# Fitting a minibinder to inosine-5'-monophosphate dehydrogenase

The surface in question combines short helices, strands and loops, with exposed hydrophobic side chains among charged ones. It belongs to inosine-5'-monophosphate dehydrogenase from Lipirellula's relatives in the Lacipirellulaceae, and the sequence may cover just one domain. All structures and binding effects here are computed, not measured, and may be mistaken.

Target sequence: MLTTAQIMTTDVVTISSTATIQDAIELLVRRRISGLPVIGPTGQLVGIITEFALLAMAYDQDLQDDPIERHMTRDVITVDSSDSISRATDLFILHRVRRLPVVEGGRLVGLLSRHDILNALISERAPVCTA

Starting binder, 64 residues: MSEREIIRRLFELKEKFDNGTFTREDLKEAARLFRELWRRREAREEAGEEEDEEVEKLFGKLDY

Structure prediction before any mutation:
């Protein structure tokens, strides 16, 4: 049985909960990504803030110096690194999210996308296809 | 407008954002709706009130 850890992306761009809204906007633009897991002082996943939310805030100069933690989504839907891809699939269907942060003991260890699951299922159905 | 209605509207705007039909007027509306949600969150925290579980669940689906 495939686990989330076996198929997840581990090169995850994150941002500190004490960083500012301006910092988040700059990072998203520079890295060309659509969302940022927010990391607390001990490496724990404490929230998510997305391109959509940041764009909505970008025009409000009063918000730019605010800490991200004030404006982030705090109830983050996650999977554990040991969860099966079947459970991850259920969560994607139930919650209509594009990506699921993968946690291990509260720490962010990766990101899982629907494409990661589809790629794994195709690979499981057939032997690894070479180029 | 209830928080549930605000979040539902943000979902509609998010869909427009994702499919490329998002306009400047949509941006203004999204900004106003997010500001209202955060204002209500701050008010609840200041009053020591618990978050609405249904609203939190819906809000969590909006982002990622």
């Amino acid at each position: 049985m495939l686990t989330t850890a076996q198929i997840m992306t581990t090169d995850v761009v994150t941002i500190s909960s004490t960083a500012t809204i301006q910092d988040a906007i700059e990072l998203l633009v520079r890295r060309r990504i659509s969302g940022l897991p927010v990391i607390g002082p001990t490496g724990q996943l404490v929230g998510i803030i997305t391109e959509f939310a940041l764009l909505a805030m970008a025009y409000d100069q009063d918000l730019q110096d605010d800490p991200i933690e004030r404006h982030m989504t705090r109830d983050v839907i996650t999977v554990d690194s040991s969860d099966s891809i079947s459970r991850a699939t259920d969560l994607f269907i139930l919650h209509r999210v594009r990506r699921l942060p993968v946690v291990e003991g509260g720490r962010l260890v990766g990101l899982l996308s629907r494409h990661d699951i589809l790629n794994a299922l195709i690979s499981e159905r057939a032997p690894v296809c070479t180029a | 407008m209830s928080e549930r209605e605000i979040i539902r509207r943000l979902f509609e705007l998010k869909e427009k954002f994702d499919n490329g039909t998002f306009t400047r007027e949509d941006l203004k509306e999204a900004a106003r709706l997010f500001r209202e949600l955060w204002r209500r969150r701050e008010a609840r925290e200041e009053a020591g009130e618990e978050e609405d579980e249904e609203v939190e669940k819906l809000f969590g689906k909006l982002d990622y």

The starting binder has no reliable modelled placement on the target. Each candidate edits the working design, meaning the best binder so far, and is compared with it.

## Helix 2 and the binder's C-terminus

The first candidate changes E to A at position 42, and predicted affinity stays about level. The alanine, in binder helix 2, makes no lasting target contact, and there is no dependable earlier pose to compare. The edit is not kept.

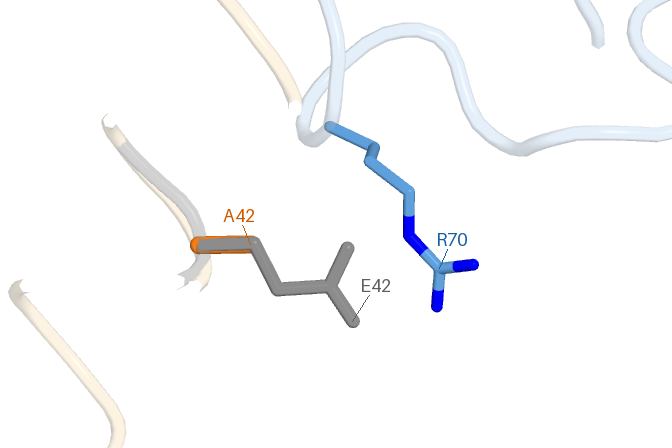
E to A at position 42 near target R70, with the old side chain gray, the new one orange and target residues blue. Only one of the repeated predictions is pictured each time, with dashes for its possible hydrogen bonds; the text follows the consensus of the predictions, so the two can differ.

With L to F at position 27 and R to F at position 41, predicted affinity decreases. The binder lacks a trustworthy pose both before and after these helix 2 edits, so contacts cannot explain the result. Both are dropped.

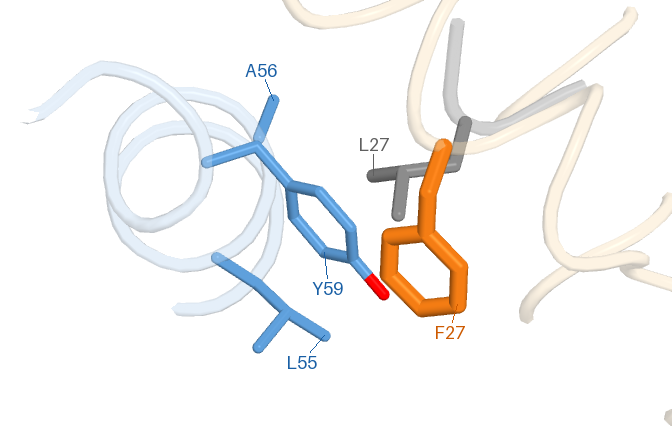
L to F at position 27, with target L55, A56 and Y59.

Changing D to E at position 63 and Y to Q at position 64 increases predicted affinity, and a defined pose appears. Binder E63, ending helix 3, hydrogen bonds to the side chain and backbone of target T50 and rests against T73. Binder Q64 lies against target I48, V76, I77 and V97, hydrogen bonding to the backbone at I77, R98 and R99. These polar groups plausibly anchor the tail, though neither edit can be credited alone. This becomes the working design.

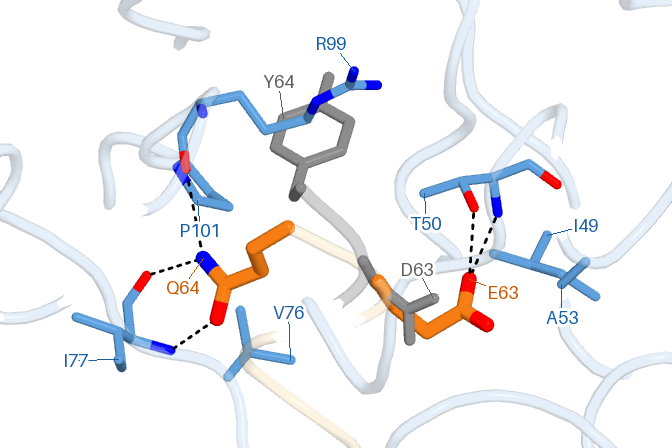
D to E at position 63 and Y to Q at position 64, with target T50, V76, I77 and R99.

## The middle of helices 2 and 3

Predicted affinity falls with R to N at position 35, F to W at position 59 and G to K at position 60. Binder R35 had a salt bridge with target D60, which neutral asparagine cannot form. Tryptophan only grazes target T73, where phenylalanine packed. Lysine reaches target D75 and I77, but the glycine's backbone hydrogen bond to T73 disappears. Any of these losses could matter, and the edits are discarded.

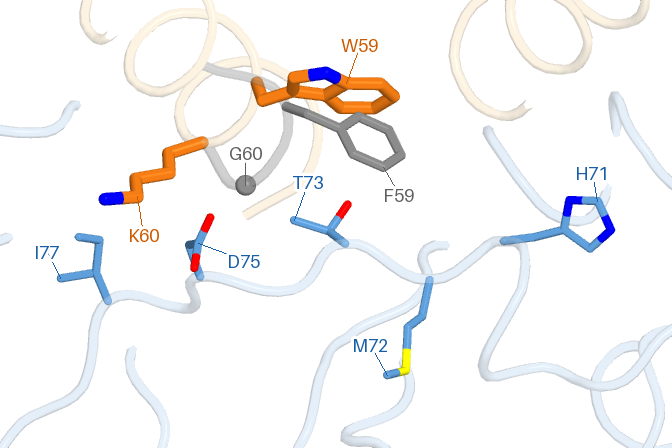
F to W at position 59 and G to K at position 60, with target T73, D75 and I77.

On its own, L to F at position 27 is expected to hurt. Both side chains lie against target L55 and Y59, but binder A31 now loses its contact with Y59. The ring may disturb the local fit without finding a new partner, so leucine stays.

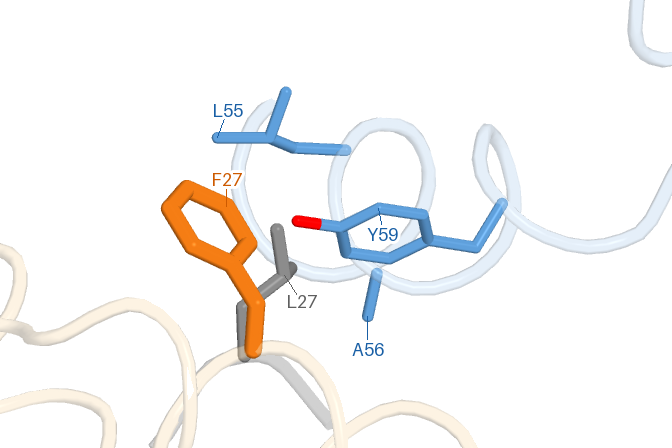
L to F at position 27 beside target L55, A56 and Y59.

One helical turn along, A to F at position 31 makes predicted affinity fall sharply. The alanine sat against target Y59, whereas with phenylalanine the binder has no reliable placement. There is probably too little room for a ring, and the edit is rejected.

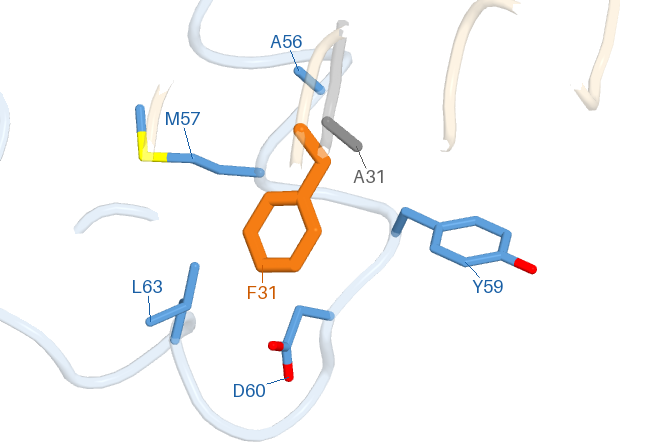
A to F at position 31, with target A56, M57, Y59 and D60.

The next candidate combines A to S at position 31, W to P at position 38 and E to A at position 56, and predicted affinity rises. Serine, still small, keeps the contact with target Y59 and adds a hydrogen bond to the backbone of target A56. Proline gives up tryptophan's hydrogen bond to target H71 but lies against R70 and H71. Position 56 remains peripheral, though alanine removes a negative charge near target D75. Binder F34 also gains target M57, while binder E45 loses its salt bridge with target R74. The edits cannot be credited separately, and all three enter the working design.

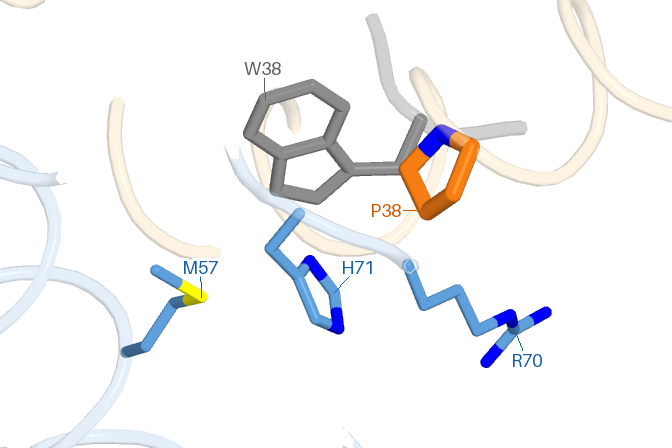
W to P at position 38, with target M57, R70 and H71.

## Around target F52

A to V at position 30 decreases predicted affinity. Valine presses on target F52 and A56, which alanine only brushed, but binder K28 and S31 lose target Y59, and binder F34 loses A56. The extra bulk may displace its neighbours, so alanine is retained.

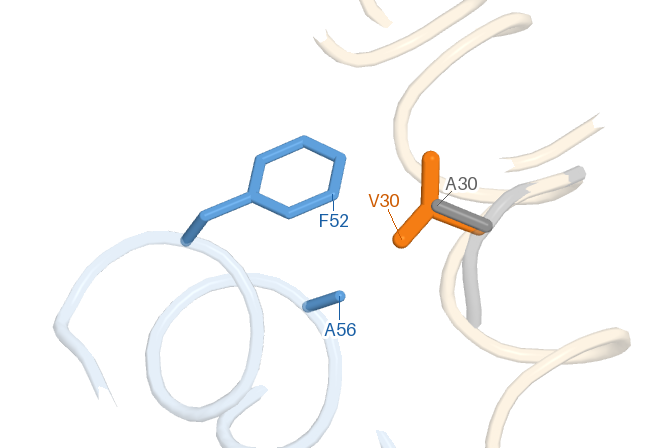
A to V at position 30, facing target F52 and A56.

The edit L to I at position 62 is expected to help. Both residues, in helix 3, sit against target F52, and binder K28 and S31 lose touch with target Y59. The contacts do not explain the gain, although isoleucine's branching may fit better. It is carried forward.

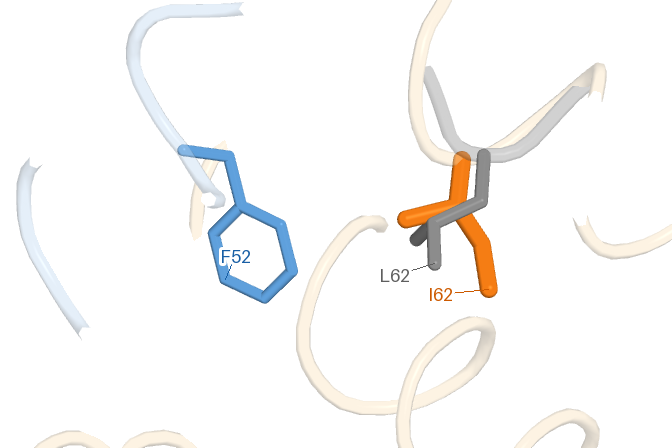
L to I at position 62, beside target F52.

Predicted affinity hardly moves with F to Y at position 34 and E to P at position 53. Tyrosine covers the same target patch as phenylalanine: F52, A53, A56 and M57. Binder position 53 has no persistent target partner either way. Neither edit is adopted.

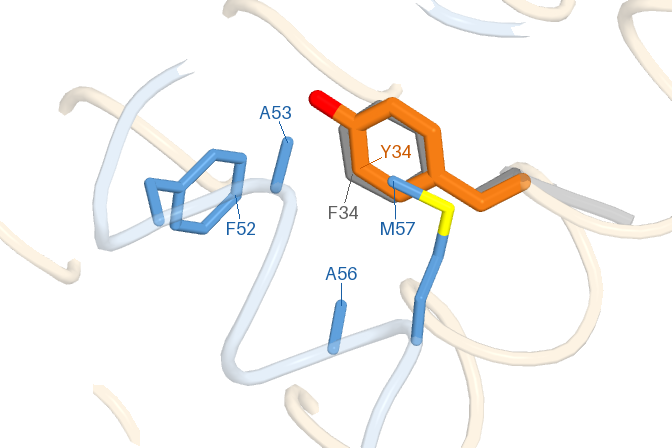
F to Y at position 34, over target F52, A53, A56 and M57.

Made alone, F to Y at position 34 also leaves predicted affinity about the same. The patch stays covered, suggesting that the ring matters and the hydroxyl is merely tolerated. Binder L13 loses target F52 and binder F17 loses target E51, with no evident net cost. Phenylalanine remains.

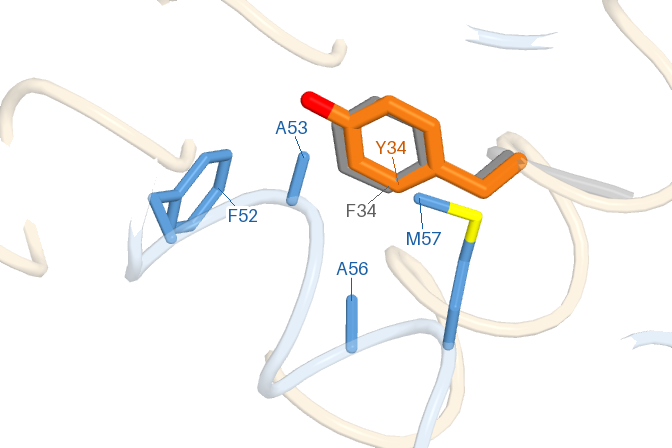
F to Y at position 34, with target F52, A53, A56 and M57.

## Helix 3 and the target's aromatic patch

Pairing E to P at position 53 with G to N at position 60 makes little difference to predicted affinity. Position 53 again finds no partner. Asparagine hydrogen bonds to the backbone of target D75, which glycine only skimmed, but binder K57 loses its bond to that residue. This may be an even trade, and the working design stands.

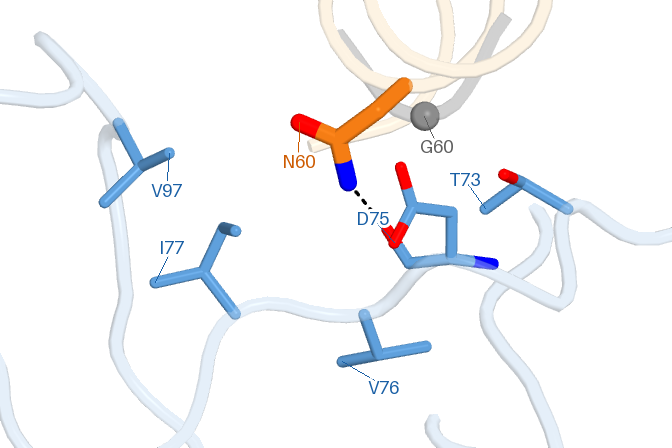
G to N at position 60, with target T73, D75 and I77.

F to Y at both positions 17 and 34 is expected to be roughly neutral. Binder Y17, in helix 1, keeps target F52 and L55 but loses E51, while binder Y34 holds its usual patch. Preserving the rings seems sufficient, and neither edit is kept.

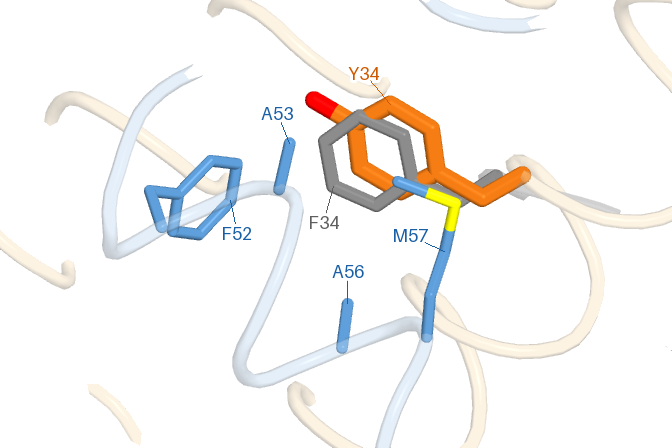
F to Y at position 34, against target F52, A53, A56 and M57.

Predicted affinity decreases steeply with F to R at position 34, F to A at position 59 and E to R at position 63. Binder R34 brings charge to a hydrophobic patch and loses target F52 and A56. Binder A59 loses the ring's packing on target M72 and T73. Binder R63 trades the hydrogen bonds with target T50 for one to the H71 backbone. The blame cannot be divided, and all are dropped.

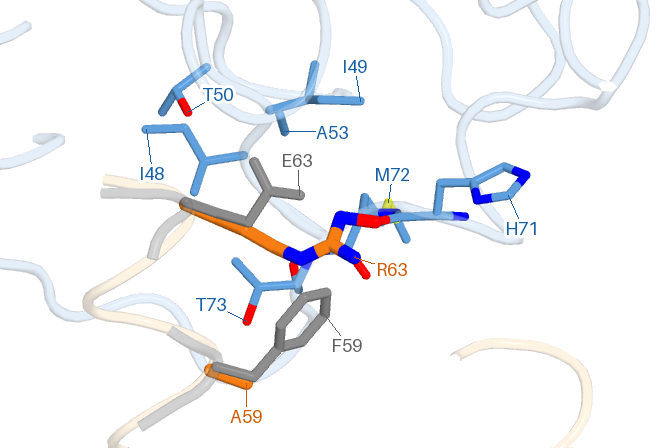
E to R at position 63 and F to A at position 59, with target T50, H71, M72 and T73.

With only F to Y at position 17, predicted affinity holds steady. The ring stays against target F52 and L55, and the contact with target E51 becomes a hydrogen bond. Such a bond may gain little over bonding to water. The working design is unchanged.

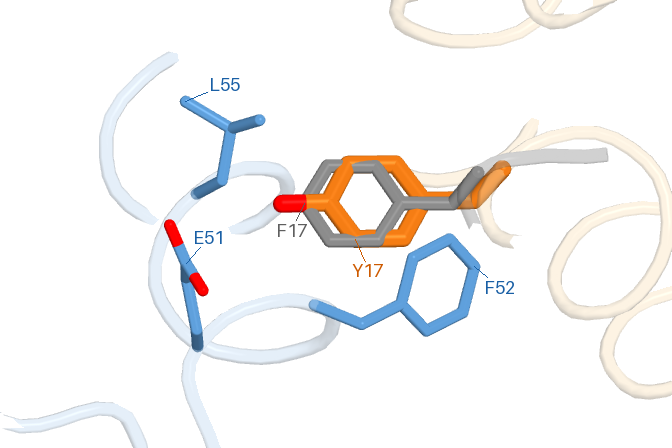
F to Y at position 17, with target E51, F52 and L55.

## The target's strands and the interface rim

Together, F to I at position 34, R to L at position 35 and Q to I at position 64 are expected to hurt greatly. Binder I34 misses target F52, as does binder I62. Leucine cannot keep arginine's salt bridges with target D60 and D62. Binder I64 lacks glutamine's amide, and the hydrogen bonds to the target backbone at I77 and R99 vanish. These losses probably add up, and the candidate is set aside.

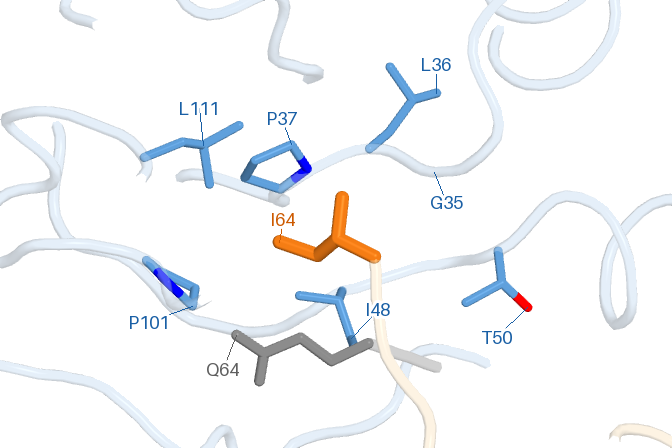
Q to I at position 64, with the old binder laid onto the new pose near target I48, T50 and P101.

Predicted affinity falls a long way with L to Y at position 27, A to D at position 30 and E to I at position 63. Tyrosine hydrogen bonds to the backbone of target L55 but loses A56. Aspartate places a charge against hydrophobic target F52 and A56, which is probably costly. Isoleucine keeps a backbone hydrogen bond to target T50 but has no carboxylate to bond with. No single cause is isolated, and none of the edits is kept.

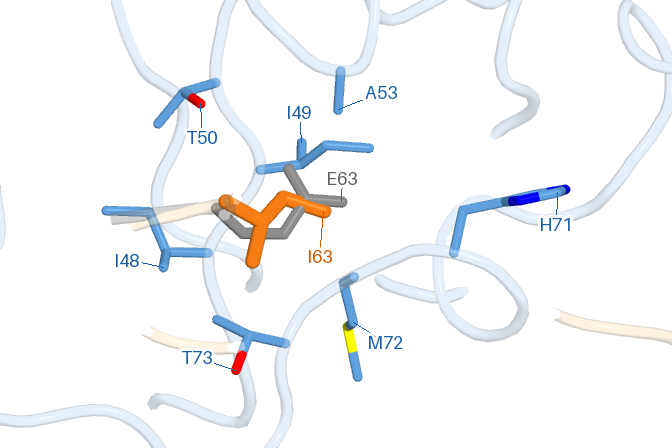
E to I at position 63, with target T50, A53, M72 and T73.

K to R at position 61 leaves predicted affinity much as it was. Lysine only grazed target H95, while arginine lies against target R96, where like-charge repulsion may offset the added packing. Lysine stays.

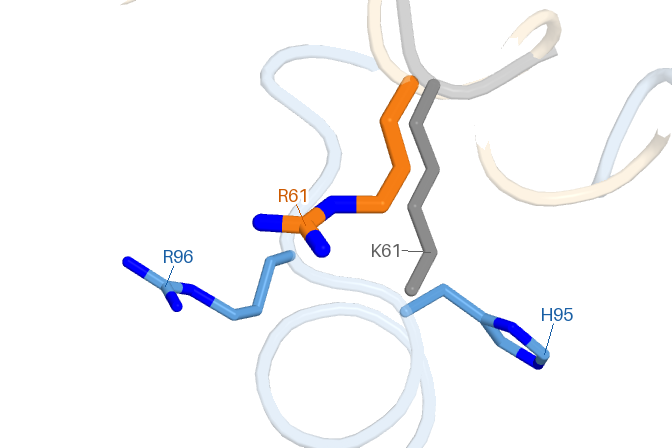
K to R at position 61, near target H95 and R96.

For E to A at position 46, predicted affinity is essentially unchanged. Neither side chain at this helix 2 position has a steady target contact, so the edit is not taken up.

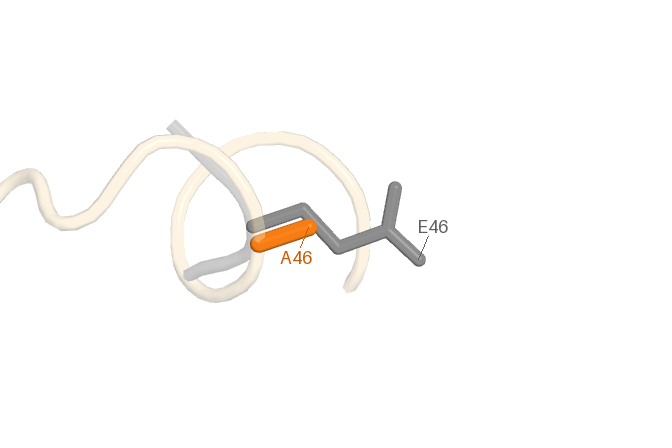
E to A at position 46, with no target residue close enough to draw.

## The whole interface

The best design is the one reached with L to I at position 62. It also carries S31, P38, A56, E63 and Q64. Its modelled interface is confident, and its predicted affinity is far above that of the start.

Final binder: MSEREIIRRLFELKEKFDNGTFTREDLKEASRLFRELPRRREAREEAGEEEDEEVAKLFGKIEQ

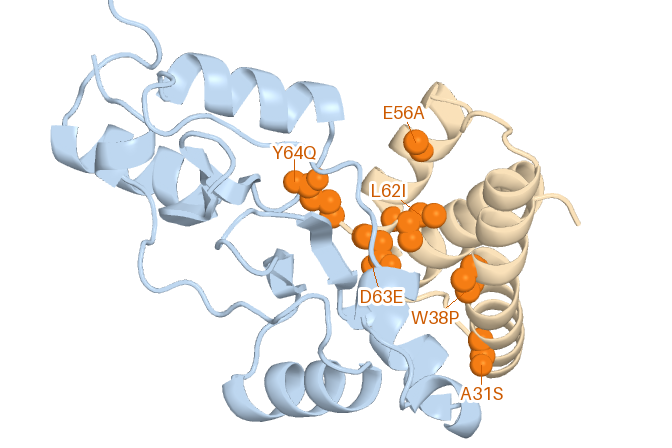
The final complex, with the target pale blue, the binder pale orange and side chains that differ from the start as orange spheres.

The predictions favor a hydrophobic cover over target F52 and its neighbours, supplied mainly by binder F17, L27, F34 and I62. Phenylalanine or tyrosine serves at positions 17 and 34, while position 27 prefers leucine to phenylalanine. Positions 30 and 31 do best small, with serine at 31 able to bond to the target backbone.

They also favor a polar tail, with binder E63 on target T50 and binder Q64 on the backbone of target I77 and R99. Binder R35 pairs with target D60 and D62, and binder F59 rests on target M72 and T73, although the evidence for these four positions comes from combined edits. Binder positions 46, 53 and 61 appear forgiving. The changes to avoid are added bulk at 30 or 31 and, less certainly, charge against the F52 patch or the loss of the tail's hydrogen bonding side chains.